# Shaping a nanobody against a CheW-like protein

A methionine sits in a loop of the CheW-like protein from *Nitrospirillum amazonense*, offering a flexible, greasy side chain among serine, glycine and aspartate neighbours. This site, made of loops and short stretches of strand, is the target for our nanobody. All structures here are computed, and every gain or loss in binding is a prediction rather than a measurement.

Target sequence, possibly one domain of the protein: MAEDGVLLTMERTGRERPALREVFIVVTDMSGRRHALAPSFIAGISDADDTAMNACVTLRTGAVLLITESLDALMSRLGACQR

Starting nanobody: QVQLQESGGGLVQAGGSLRLSCAASGRTVSDLFMGWYRQAPGKERELVATISDLGILDYADSVRGRFTIARDNAKNTVYLQMNSLNPEDTAVYYCNAGDVDRRRMRITHYWGQGTQVTVSS

Numbering runs sequentially along each chain, not by an antibody scheme. Target residues are labelled as such, and all others belong to the nanobody.

At the start, F33 in CDR1 and V100 and I107 in CDR3 gather around the methionine, target M30. CDR2 meets target S31 and G32, while framework residues Y37 and W111 rest against target M53. Each variant is built on, and compared with, the best design so far: the incumbent.

## 1. S52N

S52N is expected to reduce affinity. In CDR2, S52 nestles against target S31 and hydrogen-bonds to its backbone. With asparagine, no reliable binding mode emerges, perhaps because the longer polar side chain cannot fit so close.

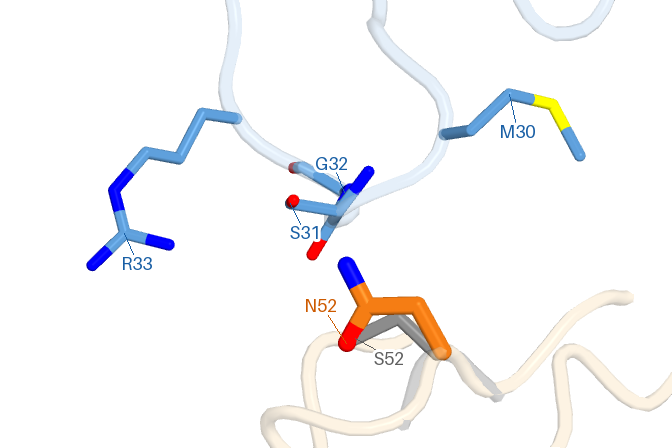
S52N laid onto the earlier pose near target M30, S31, G32 and R33, with the old side chain gray, the new one orange and target residues blue. In every panel, a dashed line is a polar contact in that particular model; only those that persist from model to model count as bonds in the text.

## 2. D58N

D58N is expected to enhance affinity greatly. The CDR2 aspartate only grazes target T28, whereas asparagine hydrogen-bonds to the backbone of target G32. An amide sheds the charge and can donate a hydrogen bond, which may explain the gain. This variant becomes the incumbent.

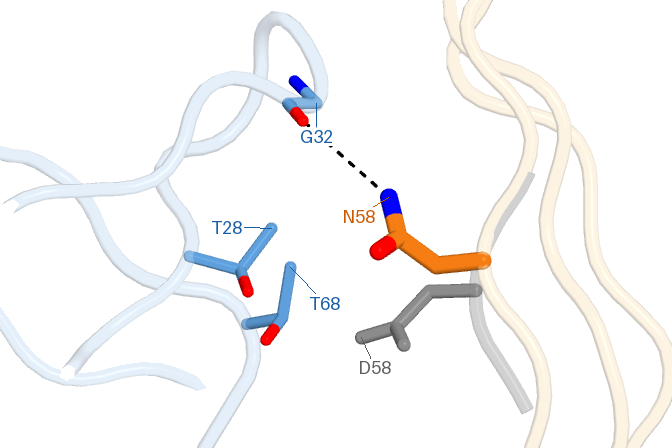
D58N with target T28, G32 and T68.

## 3. F33Y/M105P

With F33Y/M105P, affinity is expected to improve. Y33 keeps the phenylalanine's contacts with target M30 and T68, and P105 in CDR3 keeps the methionine's with target V64 and L66.

The differences lie elsewhere. D53 gains a hydrogen bond to target S31, and I107 now reaches target A48 and L66. N58 loses its bond to target G32, and R106 lets go of target D47 and A48. Proline may stiffen CDR3 usefully, but neither swap can be credited alone. Both are carried forward.

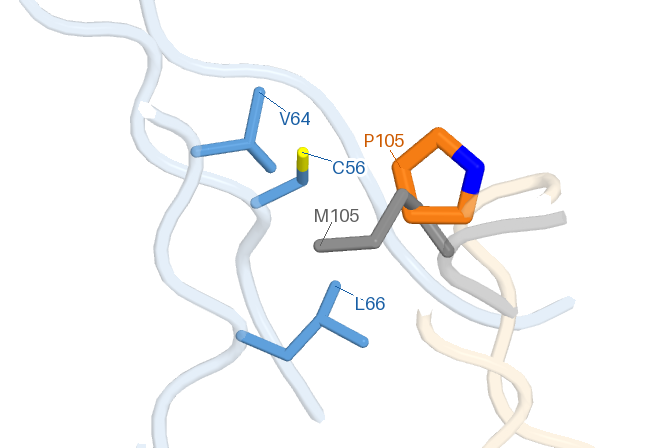
M105P with target C56, V64 and L66.

## 4. Y33L/I56V/R102Y

A large drop in affinity is expected for Y33L/I56V/R102Y. The swaps remove the ring beside target M30 and T68, shorten the CDR2 side chain against target G32, and replace the CDR3 arginine that hydrogen-bonds to target S31. The resulting complex is too uncertain to show which matters.

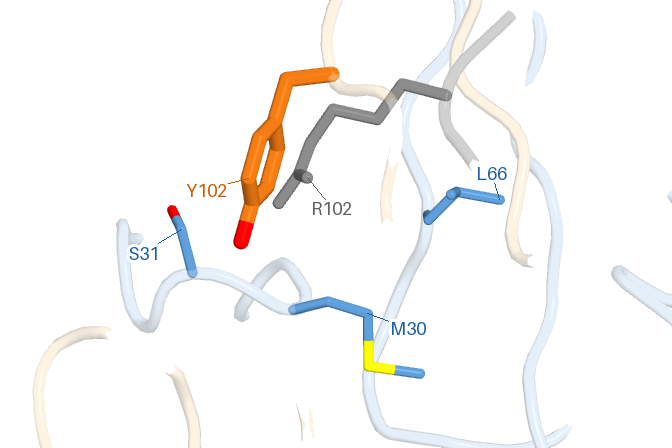
R102Y with target M30, S31 and L66.

## 5. P105S

P105S is expected to weaken binding. Proline sits firmly against target V64 and L66, while serine only skims the area. R106 regains contact with target D47 and A48, yet this does not compensate. The hydrophobic patch seems to prefer a nonpolar partner.

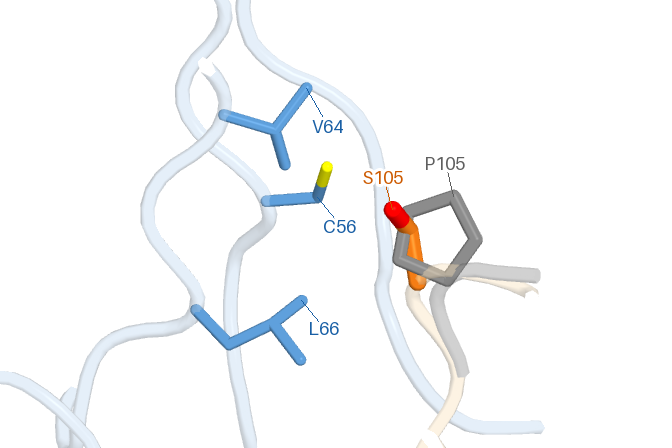
P105S with target C56, V64 and L66.

## 6. D53E/L54F/D101N

Combining D53E/L54F/D101N is expected to reduce affinity sharply. In CDR2, the longer E53 gives up the hydrogen bond to target S31 and merely brushes target M30. F54 keeps the leucine's contact with target S31 but loses target R33. Position 101 in CDR3 stays marginal, next to target L66.

Y33 also parts from target T68, and I107 from target A48. A disturbed CDR2 is a plausible cause, though no swap is isolated.

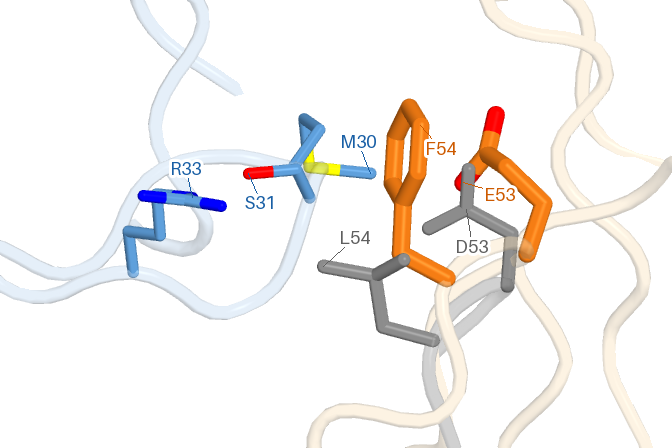
L54F and D53E with target M30, S31 and R33.

## 7. Y33D/R102N/I107P

Y33D/R102N/I107P is expected to bind far more weakly. No dependable complex is found, but the chemistry suggests hazards. Aspartate brings a charge to the spot beside target M30, and asparagine lacks the arginine's reach to target S31. Proline has no amide hydrogen, which could disrupt the backbone-to-backbone hydrogen bond between I107 and target A48.

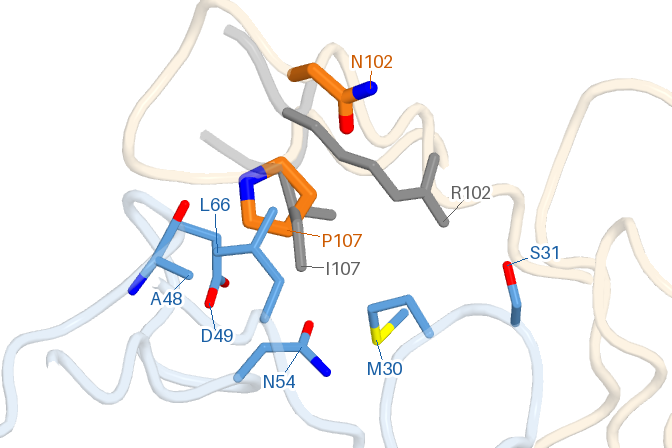
I107P and R102N laid onto the earlier pose near target M30, S31, A48, N54 and L66.

## 8. N58D/I107V

Lower affinity is expected from N58D/I107V. Position 58 has no lasting target contact as either residue. V107 keeps the backbone bond to target A48 and still meets target M30, N54 and L66, but no longer nestles against that alanine. Either this or the restored negative charge could be responsible.

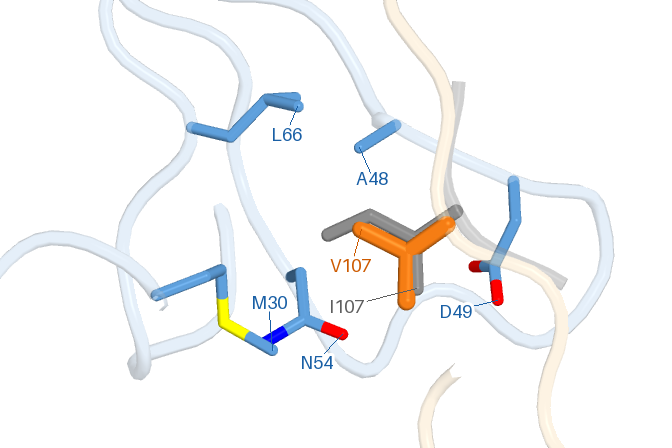
I107V with target M30, A48, N54 and L66.

## 9. Y33R/I107V

Y33R/I107V is expected to cost a great deal of affinity. R33 in the nanobody still touches target M30 but loses target T68. V107 retains only target M30 and L66, without its backbone bond, and D53 loses its bond to target S31. Since valine kept more of its contacts in the previous variant, the arginine is the likelier culprit.

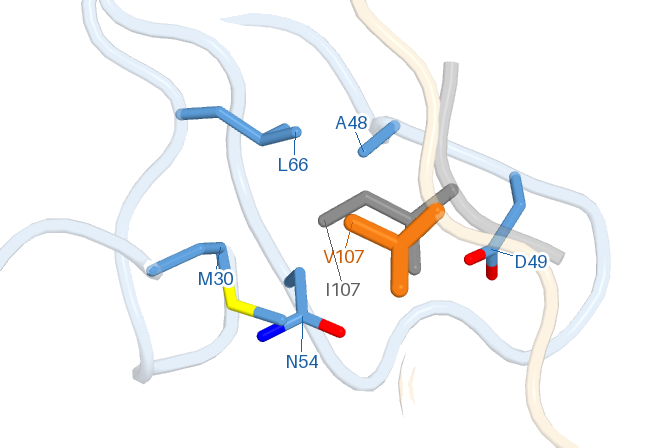
I107V with target M30, A48, N54 and L66.

## 10. L54M/D101F

For L54M/D101F, the expectation is much weaker binding. A flexible methionine replaces the leucine against target S31 and R33, and a bulky ring replaces an aspartate that hardly reaches target L66. The nanobody cannot be placed with confidence, so contacts offer no explanation.

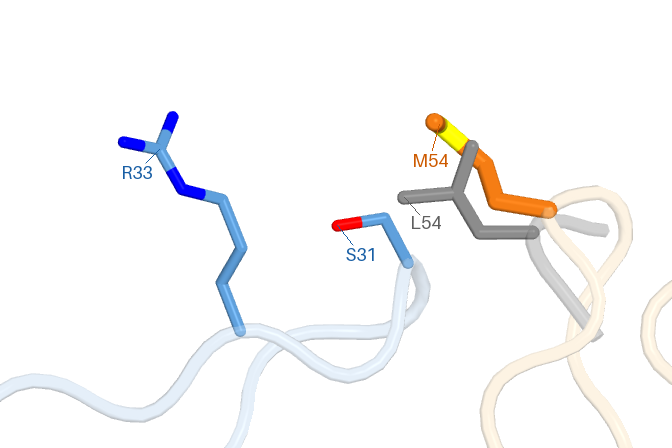
L54M with target S31 and R33.

## 11. D53S/R106W/H109G

Affinity is expected to fall steeply with D53S/R106W/H109G. In the incumbent, D53 bonds to target S31 and R106 forms a salt bridge with target D50. H109 in CDR3 lies against target D49 and M53 and hydrogen-bonds to target N54. Changing these polar anchors together leaves no credible complex, and their separate worth stays unknown.

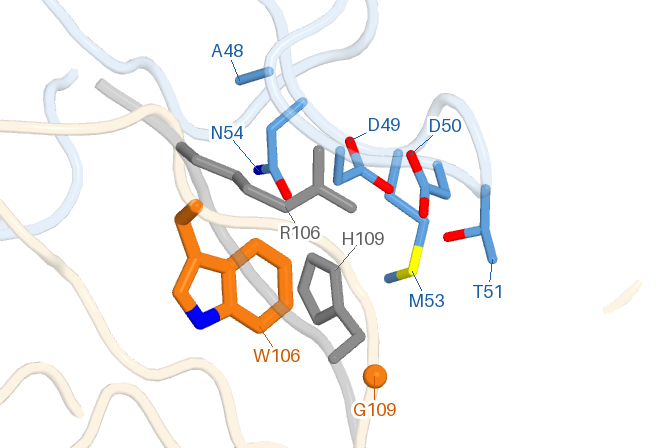
H109G and R106W laid onto the earlier pose near target D49, D50, M53 and N54.

## 12. D53S/L54F/I107T

D53S/L54F/I107T is expected to reduce affinity markedly. It alters neighbouring CDR2 residues that hold target S31 and puts a hydroxyl between the greasy side chains of target M30 and L66. Either change could be costly, but the binding mode is unresolved.

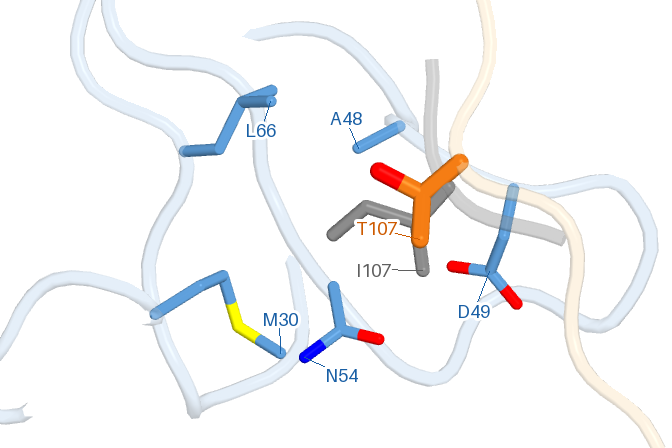
I107T laid onto the earlier pose near target M30, A48, N54 and L66.

## 13. G98A/R102Y/I107V

G98A/R102Y/I107V is expected to enhance affinity. Y102 trades the arginine's bond to target S31 for a place along the strand of target V64, L65 and L66, hydrogen-bonding to the backbone of the last. Tyrosine suits such a surface, pairing a broad ring with a polar tip.

A98 in CDR3 lightly touches target M30, where glycine had no steady contact, and V107 keeps all the isoleucine's contacts. V100 also gains target L66, and P105 gains target C56.

The tyrosine is the most visible change, though it is never tested alone. Both R102Y and I107V appeared in losing variants, so a poor combination need not condemn each member. All three swaps enter the incumbent.

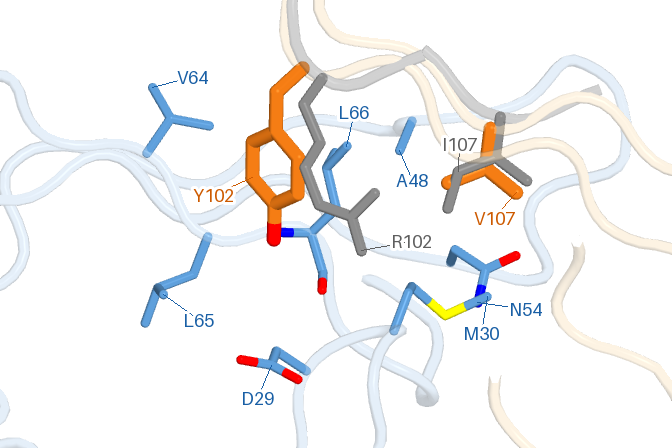
I107V and R102Y with target M30, A48, N54, V64, L65 and L66.

## 14. L54W

L54W is expected to lower affinity. Tryptophan keeps target R33 but loses target S31. The bond from D53 to that serine also disappears, as does the salt bridge from R106 to target D50. The large ring may nudge the nanobody out of position.

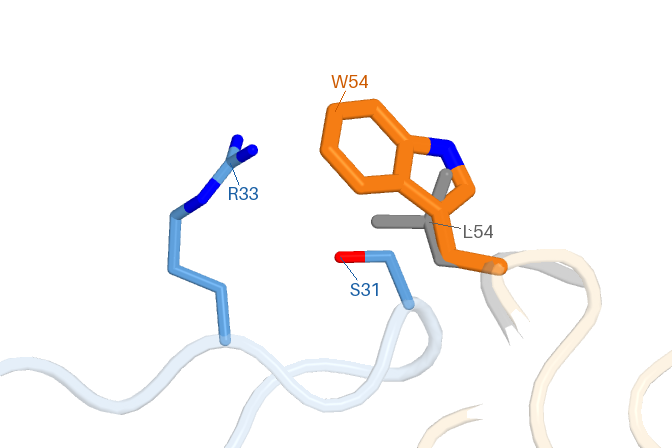
L54W with target S31 and R33.

## 15. Y33W/D101E/R106G

Much reduced affinity is expected of Y33W/D101E/R106G. It enlarges the ring against target M30 and T68, lengthens the acid near target L66, and removes the arginine that pairs with target D50. Without a trustworthy structure, crowding and lost charge pairing remain guesses.

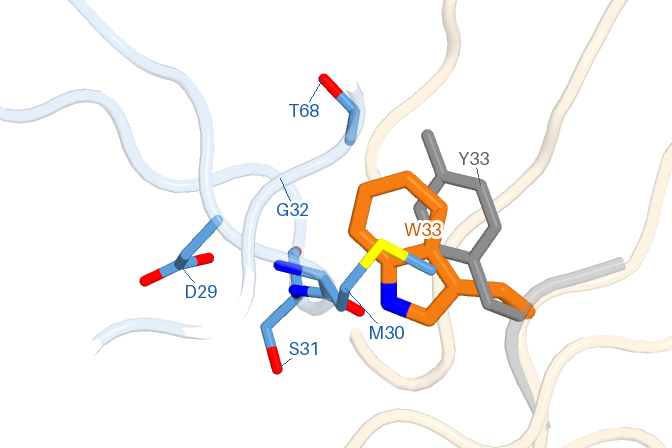
Y33W laid onto the earlier pose near target M30, S31, G32 and T68.

## 16. V107L

V107L is expected to weaken binding severely. Valine fits among target M30, A48, N54 and L66, but leucine yields no convincing complex. Isoleucine, the same size as leucine, was accommodated here earlier, so shape probably matters. Valine and isoleucine both branch next to the backbone, favoring an extended conformation that may support the bond to target A48.

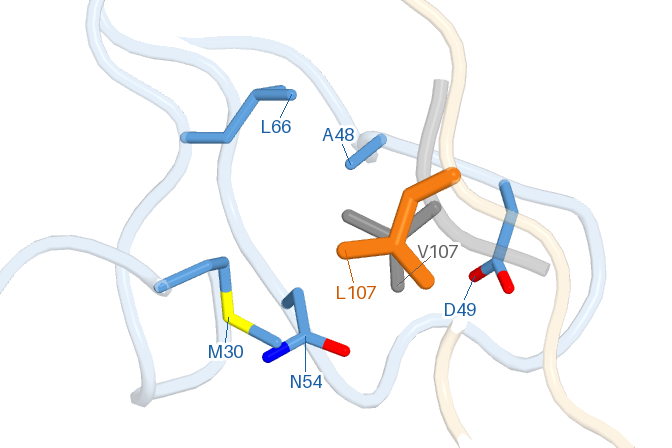
V107L with target M30, A48, N54 and L66.

## 17. I56P

With I56P, a large loss of affinity is expected. Proline still contacts target G32, as isoleucine does. However, D53 loses its bond to target S31, and Y102 loses both target V64 and the backbone bond to target L66. Proline may reshape CDR2 enough to unsettle the wider interface.

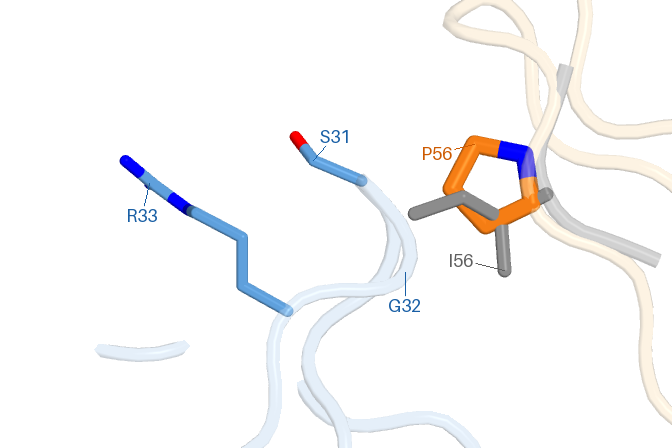
I56P with target S31, G32 and R33.

## 18. A98F/Y102W/V107M

A98F/Y102W/V107M is expected to reduce affinity heavily. Each swap adds bulk to CDR3 around target M30 and L66, removing the tyrosine's hydroxyl and the valine's branching along the way. Overcrowding is plausible, but no firm binding mode is available to check it.

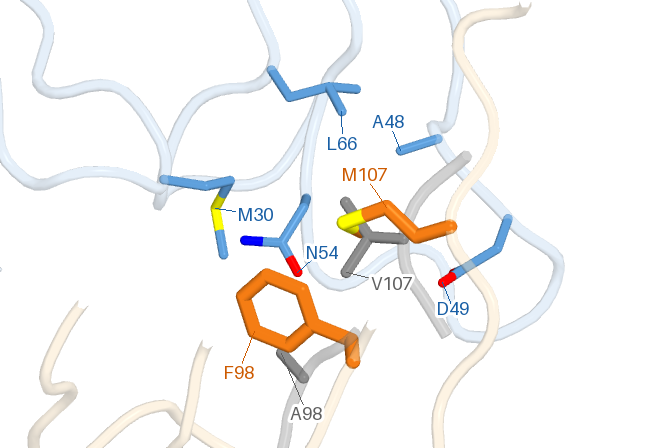
V107M and A98F with target M30, A48, N54 and L66.

## 19. I56G

Binding is expected to be far weaker with I56G. Glycine has no side chain to cover target G32, and that contact lapses. Y102 also loses target V64, R106 its salt bridge to target D50, and V107 target M30. Together with the proline result, this suggests that I56 helps seat the whole nanobody.

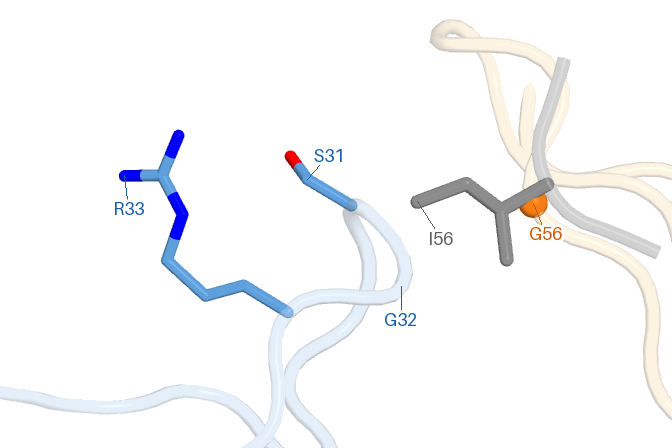
I56G with target S31, G32 and R33.

## The resulting design

Variant 13 is the best overall, carrying F33Y/D58N/G98A/R102Y/M105P/I107V. Its modelled interface is confident, and it is expected to bind far more strongly than the starting nanobody.

Final nanobody: QVQLQESGGGLVQAGGSLRLSCAASGRTVSDLYMGWYRQAPGKERELVATISDLGILNYADSVRGRFTIARDNAKNTVYLQMNSLNPEDTAVYYCNAADVDYRRPRVTHYWGQGTQVTVSS

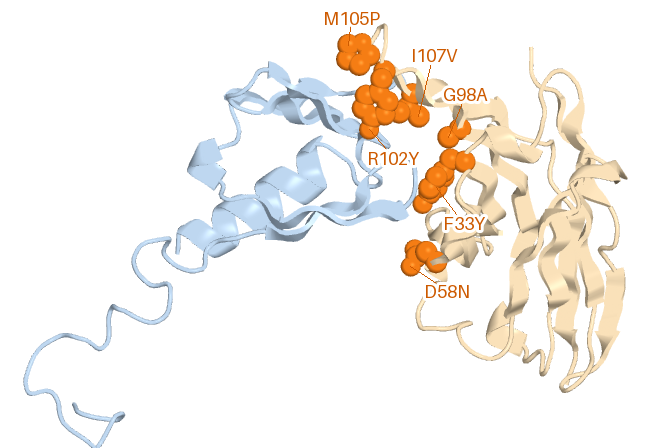
The final complex, with the target pale blue, the nanobody pale orange and side chains that differ from the start as orange spheres.

## What this target wants

The predictions favor close nonpolar cover for target M30 and the V64–L66 strand. Y33, V100 and V107 surround the methionine, while Y102 and P105 cover the strand. Position 33 does best with tyrosine or phenylalanine, though alternatives were tried only in combinations. Position 105 prefers proline to serine, and position 107 suits valine or isoleucine, with its backbone bonded to target A48.

Along target S31–R33, the predictions favor keeping small, polar S52 and D53 alongside aliphatic L54 and I56. Asparagine is preferred to aspartate at 58, although its hydrogen bond does not persist. At the other edge, the best design retains positively charged R106 against target D50, H109 bonded to target N54, and aromatic Y37 and W111 against target M53.

The clearest things to avoid are asparagine at 52, tryptophan at 54, proline or glycine at 56, serine at 105 and leucine at 107, each predicted to weaken binding on its own.